Side-chain swaps in a minibinder for a DUF2187 family protein

The starting design is a 74-residue minibinder that lays two helices against the strands and loops of its target, a DUF2187 family protein from Lactobacillales. All structures and outcomes here are computed rather than measured, so real binding may differ.

Target sequence: MKIEFITQTPFGTIISLDDFAPDSKVIGAYITVDGKTLHQIKGIAVELRTEILVNKTDKLIEGQEVKFLQVA

Starting design: SRRRRRALLRIYRMARSIRDNLTDPAEQAEVLISLQAHLGLPPRSIDELRANLDRLRAEFDRALERLAELIAAQ

Here is the predicted structure of the unmutated complex.
């Protein structure tokens, strides 16, 4: 899935996705766009589950392909 | 504008989800204080908010009401 929008907020950066985040518990799990840098999921918008919150310092760009990392 | 309104809606939805679903009062209080500063609301002590969940919830509800007012004004 890909990043559609980046929304900066005073408490973090909201990543809007073109598909639903996994149904599993995602808060505290990680995403990556390059297979190297991990970005921790700090929140999720429960109404539609297409919006996640990451840290303000995370460097993400519209159009990047996102991979959710599962903890087995 | 429509772009600004949509951005405020995303902020509102995320803040509401944090109020409702994040279980750590310290993390909720940090989010609330950042919102209060951004919205021009009086700052609160993080220690006071962590010590009083009823106050934390009430202050969070007030910040969400302010966001809703801003959205309506767009």

Helix 1 of the binder makes most of the interface. Its Met14 nestles among target residues that include Ile14, Ala45 and Leu53, while its Arg10, Arg13 and Arg16 form salt bridges with the target's Glu51 or Glu47. Binder Ser17 hydrogen-bonds to the backbone of target Ile44 and Val46. Helix 2 rests on a target loop bearing Pro10 and Phe11.

Q: What does M14L/L35F do? Binder Met14 touches target Phe11, Ile14, Gly43 to Ala45 and Glu51 to Leu53, while binder Leu35, on helix 2, only grazes Pro10 and Phe11.

A: Computed binding goes down sharply, and no reliable bound arrangement emerges. Branched leucine may fit poorly where flexible methionine lay, or the new ring may crowd the target loop. The starting design is kept.

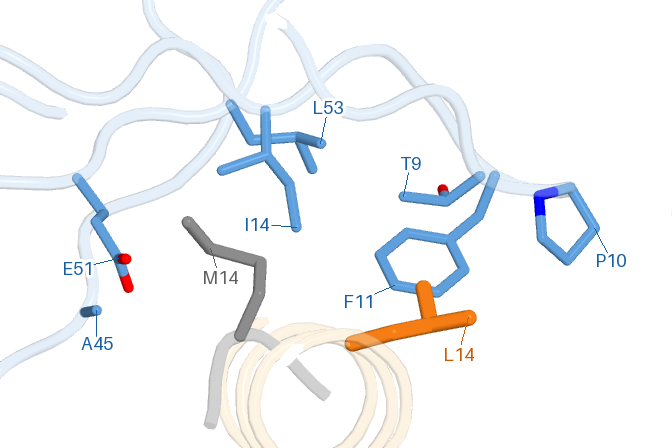
M14L is overlaid on the earlier pose near target Phe11, Ile14, Ala45 and Leu53, with the old side chain gray, the new one orange and target residues blue. Throughout, dashed lines are the polar contacts of just the one model drawn; the text follows the consensus of the predictions, so the two can differ.

Q: How does I18E/L35F fare? Binder Ile18, on helix 1, leans on target Phe11, and binder Leu35 lies at the edge of the same loop.

A: It sends computed binding far down, leaving the binder's placement uncertain. A charged glutamate is probably a poor partner for a nonpolar ring, although L35F, shared with the previous mutant, could also be responsible.

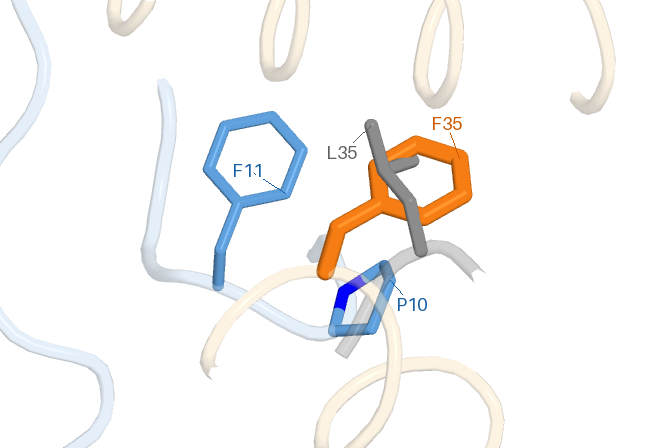
L35F is overlaid on the earlier pose beside target Pro10 and Phe11.

Q: What about M14L/R16T? Binder Met14 fills the central patch, and binder Arg16 pairs with target Glu47.

A: Again computed binding goes down a long way, without a dependable model of the complex. Threonine is short and uncharged, so it cannot replace the salt bridge. Both mutants carrying M14L fare badly, which casts suspicion on that swap without isolating it.

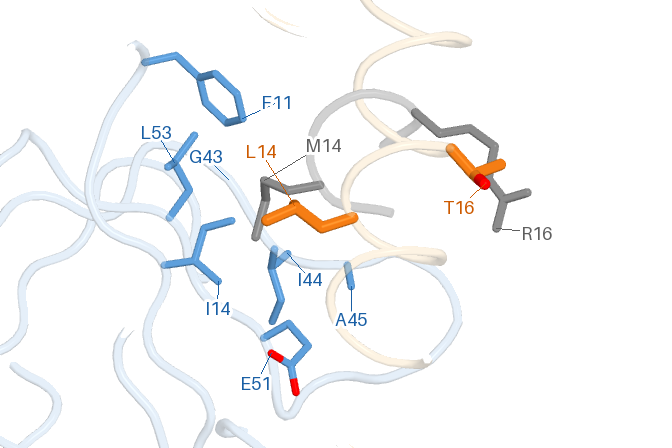
M14L/R16T is shown with target Phe11, Ile14, Ala45, Glu51 and Leu53.

Q: What follows from L32A/H38F on helix 2? Binder Leu32 has no lasting contact with the target, and binder His38 rests on target Pro10.

A: Computed binding stays about level. Phe38 lies against Pro10 as the histidine did, and binder Ala15 picks up a contact with target Phe11. Either flat ring seems able to cover the proline. The swaps are not carried forward.

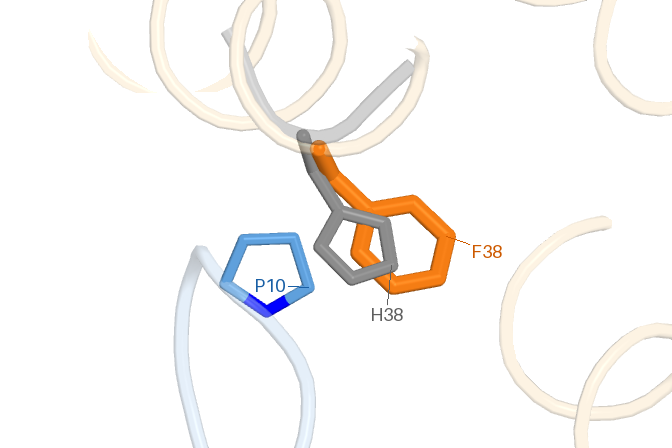
H38F is shown beside target Pro10.

Q: How does the design respond to M14I/N21P? Binder Met14 sits against the target's strands, while binder Asn21 brushes target Val46.

A: Computed binding goes steeply down, and the binder finds no clear position. Isoleucine branches close to the backbone and lacks methionine's reach, while proline removes a backbone hydrogen-bond donor and may distort helix 1. Either could explain the loss.

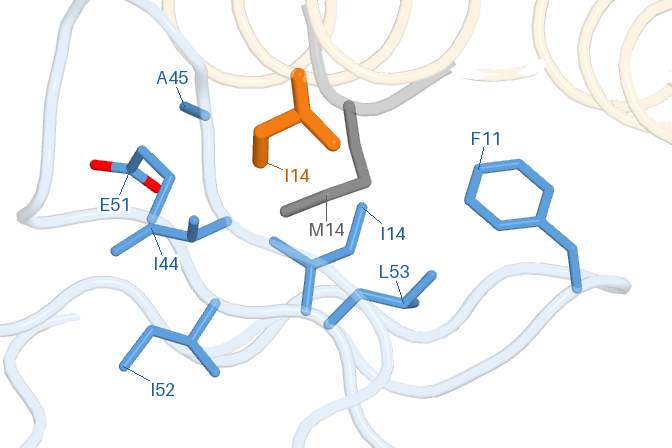
M14I is shown among target Phe11, Ile14, Ile44, Ala45 and Leu53.

Q: What does A7N/M14Y bring? Binder Ala7, on helix 1, just reaches target Thr7, and binder Met14 spans the patch around target Ile14 and Leu53.

A: The pair takes computed binding down by a large margin. Asn7 meets Thr7, and Tyr14 hydrogen-bonds to the backbone of target Ile44 but gives up Gly43, Glu51 and Ile52. Binder Arg10 loses its bonds to Thr7 and Glu51, although binder Ser17 gains one to Glu47. The rigid ring may be shifting the helix at a cost the new bonds cannot repay.

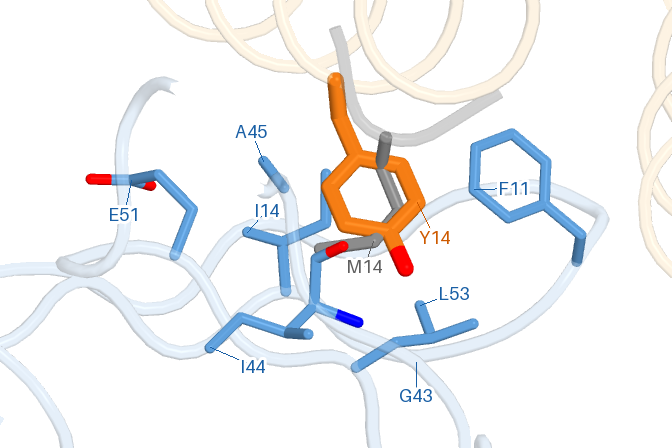
M14Y is shown with target Phe11, Ile14, Ile44, Glu51 and Leu53.

Q: And V31L/L35Y? On helix 2, binder Val31 touches target Phe11, and binder Leu35 skims Pro10 and Phe11.

A: Down goes computed binding, and by a lot, with no trustworthy pose to inspect. Both swaps add bulk, so helix 2 may no longer have room to settle over the target loop.

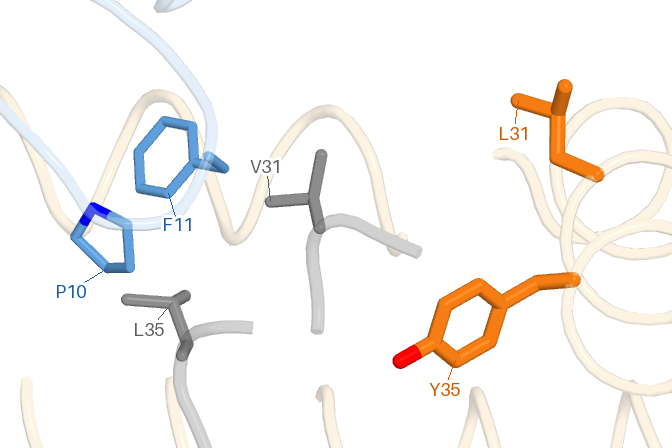
V31L/L35Y is overlaid on the earlier pose near target Pro10 and Phe11.

Q: What happens with A7M/R10S? Binder Ala7 hardly meets target Thr7, whereas binder Arg10 lies against Phe5, hydrogen-bonds to Thr7 and forms a salt bridge with Glu51.

A: There is little change in computed binding. Met7 now covers Phe5 and Thr7, while Ser10 touches target Ile14 and hydrogen-bonds to Glu51. Binder Arg3 and Arg6 also reach Phe5, and Arg6 pairs with target Glu4, though binder Met14 leaves Phe11. The new contacts plausibly offset the lost ones. The starting design remains the best design so far.

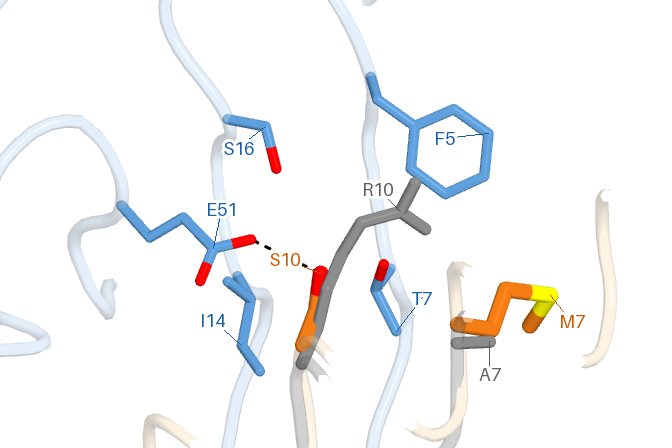
A7M/R10S is shown with target Phe5, Thr7, Ile14, Ser16 and Glu51.

Q: What is the effect of R16G/I18A? Binder Arg16 forms a salt bridge with target Glu47, and binder Ile18 contacts target Phe11.

A: Computed binding goes down. Neither small residue keeps a steady hold on the target, although binder Ala15 now touches Phe11. The missing charge pair and nonpolar contact are likely causes, and glycine may also loosen the helix.

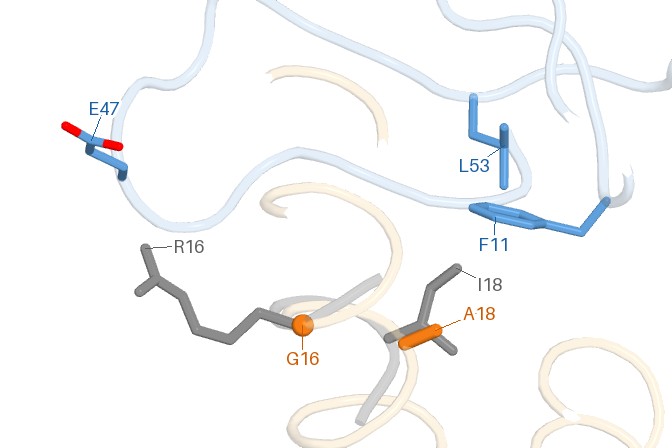
R16G/I18A is shown with target Phe11, Glu47 and Leu53.

Q: Where does I18Y/L35V lead? Binder Ile18 sits against target Phe11, which binder Leu35 touches only lightly.

A: This mutant drives computed binding far down. Tyr18 leaves Phe11, contacting target Leu53 and hydrogen-bonding to the backbone of Lys42, while Val35 settles on Phe11. The contacts alone do not explain so large a loss, though Phe11 may prefer an aliphatic neighbor at position 18.

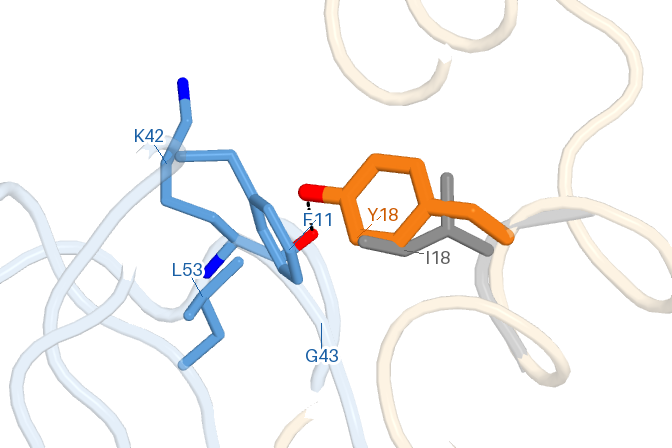
I18Y is shown with target Phe11, Lys42, Gly43 and Leu53.

Q: What comes of L9E/P43H? Neither binder Leu9, on helix 1, nor binder Pro43, in a loop, is in regular contact with the target.

A: Computed binding goes up, and this mutant becomes the best design so far. Neither new residue engages the target, and binder Arg10 even loses its salt bridge to Glu51, so the contacts do not account for the gain. One possibility is that Glu9 steadies the arginine-rich first helix, but its share cannot be separated from that of His43.

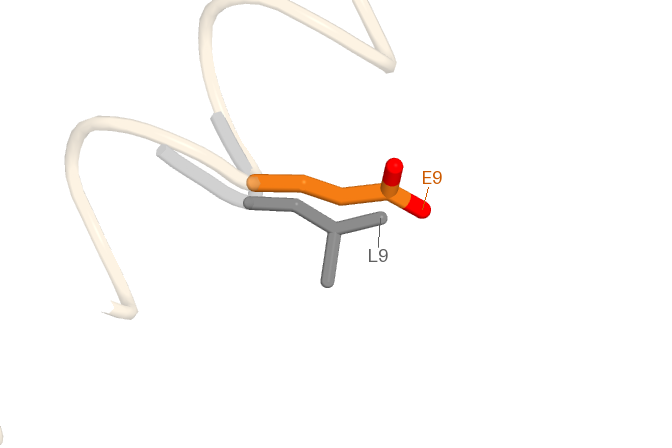
L9E is shown, with no target residue near enough to draw.

Q: With L9E/P43H in place, what does I18L/S34G do? Binder Ile18 touches target Phe11, and binder Ser34, on helix 2, lies against Pro10 and Phe11.

A: Up goes computed binding again, and both swaps join the best design so far. Leu18 keeps Phe11 and also reaches target Leu53, while Gly34 only skims the loop. Binder Arg13 gains target Leu48, and binder Met14 lets go of Phe11. Leucine may help by bridging two nonpolar residues, glycine by making room for the loop, or both.

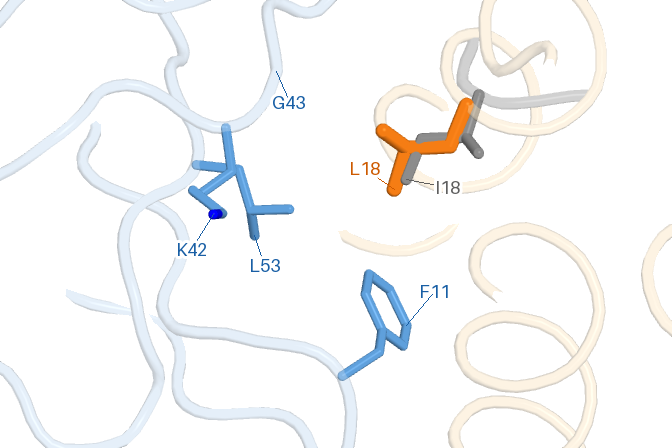
I18L is shown with target Phe11, Lys42, Gly43 and Leu53.

Q: How does I11M/M14W compare with that design? Binder Ile11 touches target Thr7, Thr9 and Phe11, and binder Met14 still occupies the central patch.

A: It brings computed binding down. Trp14 keeps methionine's partners, adds Phe11 and hydrogen-bonds to target Glu51, while Met11 trades Thr7 for Pro10. Despite further new contacts, binder Ser17 loses its backbone bond to target Val46 and binder Arg13 leaves Leu48. The large ring may lift helix 1 away from that loop.

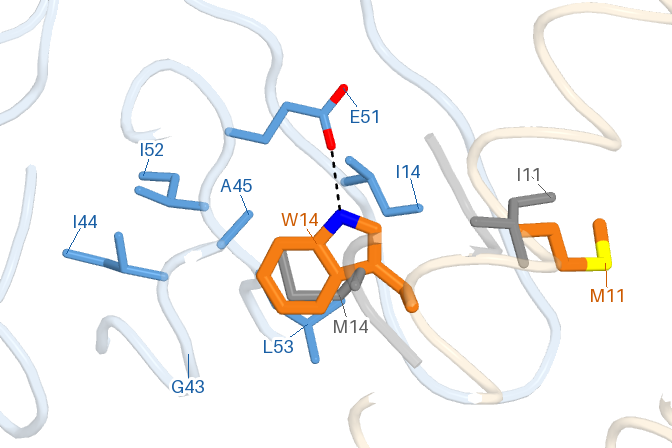
I11M/M14W is shown with target Ile14, Ile44, Ala45, Glu51 and Leu53.

Q: What about N21R/A37I? Binder Asn21 is in slight contact with target Val46, as is binder Ala37, on helix 2, with target Pro10.

A: Computed binding holds roughly steady. Arg21 reaches target Ile27 and Ile37 rests on Pro10, but these contacts seem too peripheral to add much. Neither swap is kept.

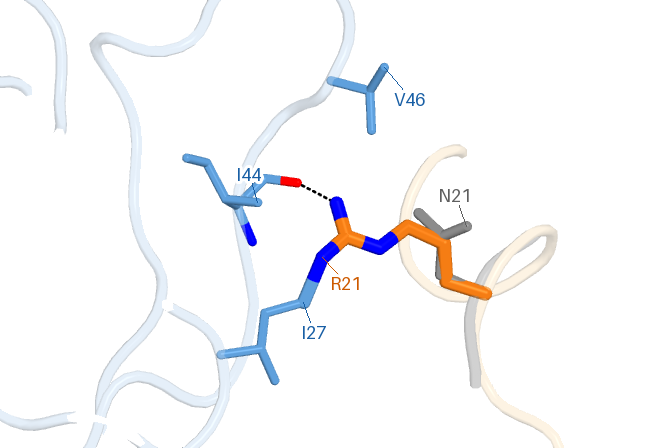
N21R is shown with target Ile27, Ile44 and Val46.

Q: What results from M14I/R16K? Binder Met14 contacts target Ile14, Gly43 to Ala45 and Glu51 to Leu53, and binder Arg16 pairs with Glu47.

A: Computed binding goes down heavily. The new isoleucine misses Gly43, and Lys16 makes no lasting contact despite its positive charge. Binder Arg10 regains its salt bridge and Ser17 adds contacts, but binder Ile11, Arg13 and Leu18 lose target Thr7, Leu48 and Phe11, respectively. Shape and reach appear to matter here beyond chemical class.

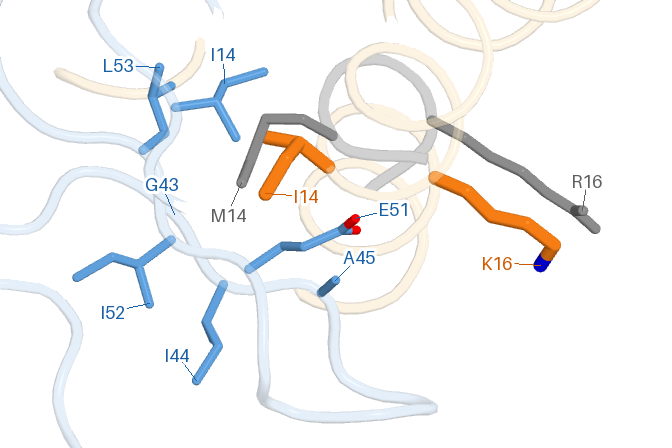
M14I/R16K is shown with target Ile14, Gly43, Ala45, Glu51 and Leu53.

Q: How does G34M/L35T turn out? Binder Gly34 grazes target Pro10 and Phe11, and binder Leu35 just reaches Phe11.

A: The swaps push computed binding far down, and the complex has no well-defined arrangement. Methionine may take up space the target loop needs, while polar, branched threonine could weaken helix 2 or its packing within the binder.

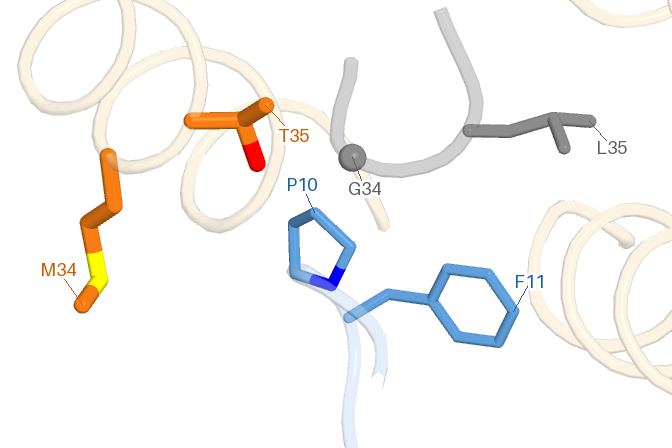
G34M/L35T is overlaid on the earlier pose near target Pro10 and Phe11.

Q: What does R16E/E30Q change? Binder Arg16 holds target Glu47 in a salt bridge, and binder Glu30, on helix 2, brushes target Phe11.

A: Computed binding goes down markedly, with no convincing placement of the binder. Repulsion between Glu16 and target Glu47 is a likely cause of this large loss, though E30Q may contribute.

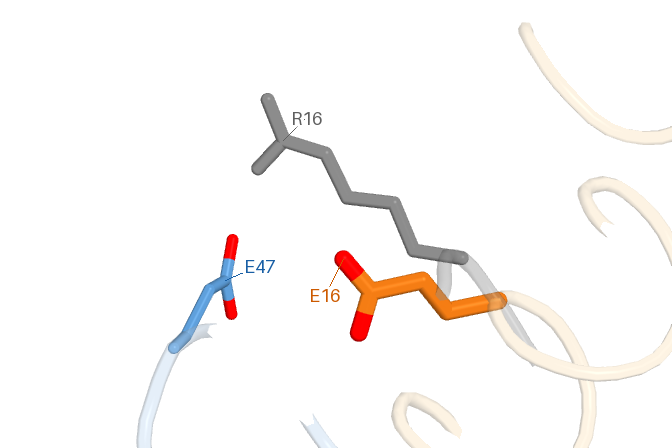
R16E is overlaid on the earlier pose beside target Glu47.

Q: What happens with R10Q/I11P? Binder Arg10 touches target Phe5 and Glu51 and hydrogen-bonds to Thr7, while binder Ile11 covers Thr7, Thr9 and Phe11.

A: Here computed binding goes down. Gln10 hydrogen-bonds to target Thr7 and Ser16 and touches Ile14 and Glu51. Binder Pro11 exchanges target Phe11 for Ile14, while binder Met14 and Leu35 close on Phe11. Since the interface remains well populated, the cost may lie in putting proline inside a helix.

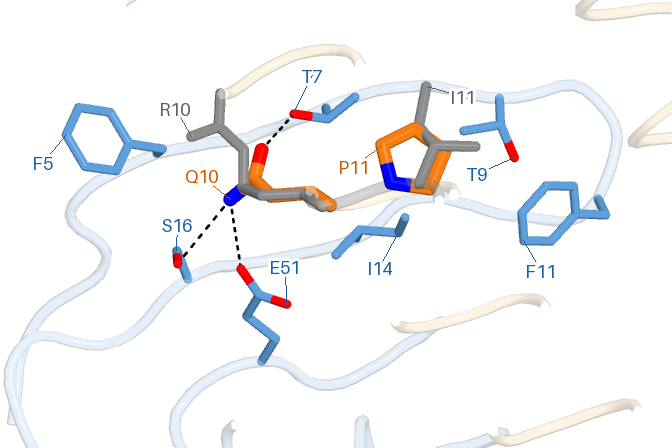
R10Q/I11P is shown with target Phe5, Thr7, Thr9, Phe11, Ser16 and Glu51.

Q: How does N21P/L35A fare? Binder Asn21 lightly touches target Val46, and binder Leu35 lightly touches target Phe11.

A: It sends computed binding sharply down, leaving no reliable pose. As neither old residue makes much contact, the damage may be to the binder's own shape, with proline disturbing helix 1 or alanine leaving a gap in its packing.

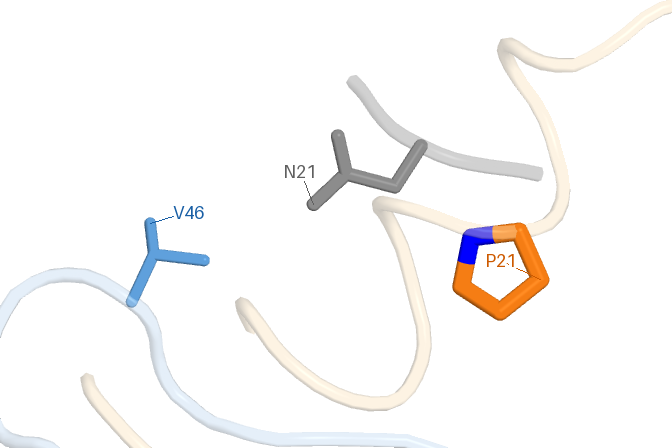
N21P is overlaid on the earlier pose near target Val46.

The best design overall carries L9E/I18L/S34G/P43H. Its computed binding is far above that of the starting design, and its interface is predicted with confidence.

Final design: SRRRRRALERIYRMARSLRDNLTDPAEQAEVLIGLQAHLGLPHRSIDELRANLDRLRAEFDRALERLAELIAAQ

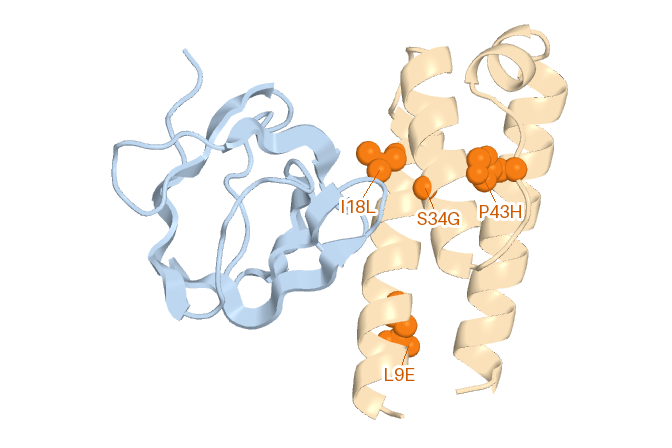
The final complex is shown with the target pale blue, the binder pale orange and the side chains that differ from the start as orange spheres.

What this target wants must be inferred from pairs of swaps, since none is tested alone. On binder helix 1, the predictions favor a flexible, unbranched methionine at position 14, flanked by aliphatic residues: Ile11 against target Thr7, Thr9 and Phe11, and Leu18 across Phe11 and Leu53. Around this center they favor Arg13 and Arg16 facing target Glu51 and Glu47, and a small hydrogen-bonding Ser17 at the backbone of Val46. Binder position 10 seems more adaptable, accepting serine when methionine is at 7. Away from the interface, Glu9 and His43 are favored together for unclear reasons.

On helix 2, the predictions favor a close fit over target Pro10 and Phe11, with Val31, a very small residue at 34, leucine at 35 and a ring at 38. Every mutant that replaces binder Met14, Arg16 or Leu35 lowers computed binding, even when the chemistry is similar. The predictions also weigh against proline in helix 1, an acidic residue facing Glu47, and glutamate, alanine or tyrosine at 18. Extra contacts and hydrogen bonds do not by themselves raise computed binding, especially when they disturb those already in place.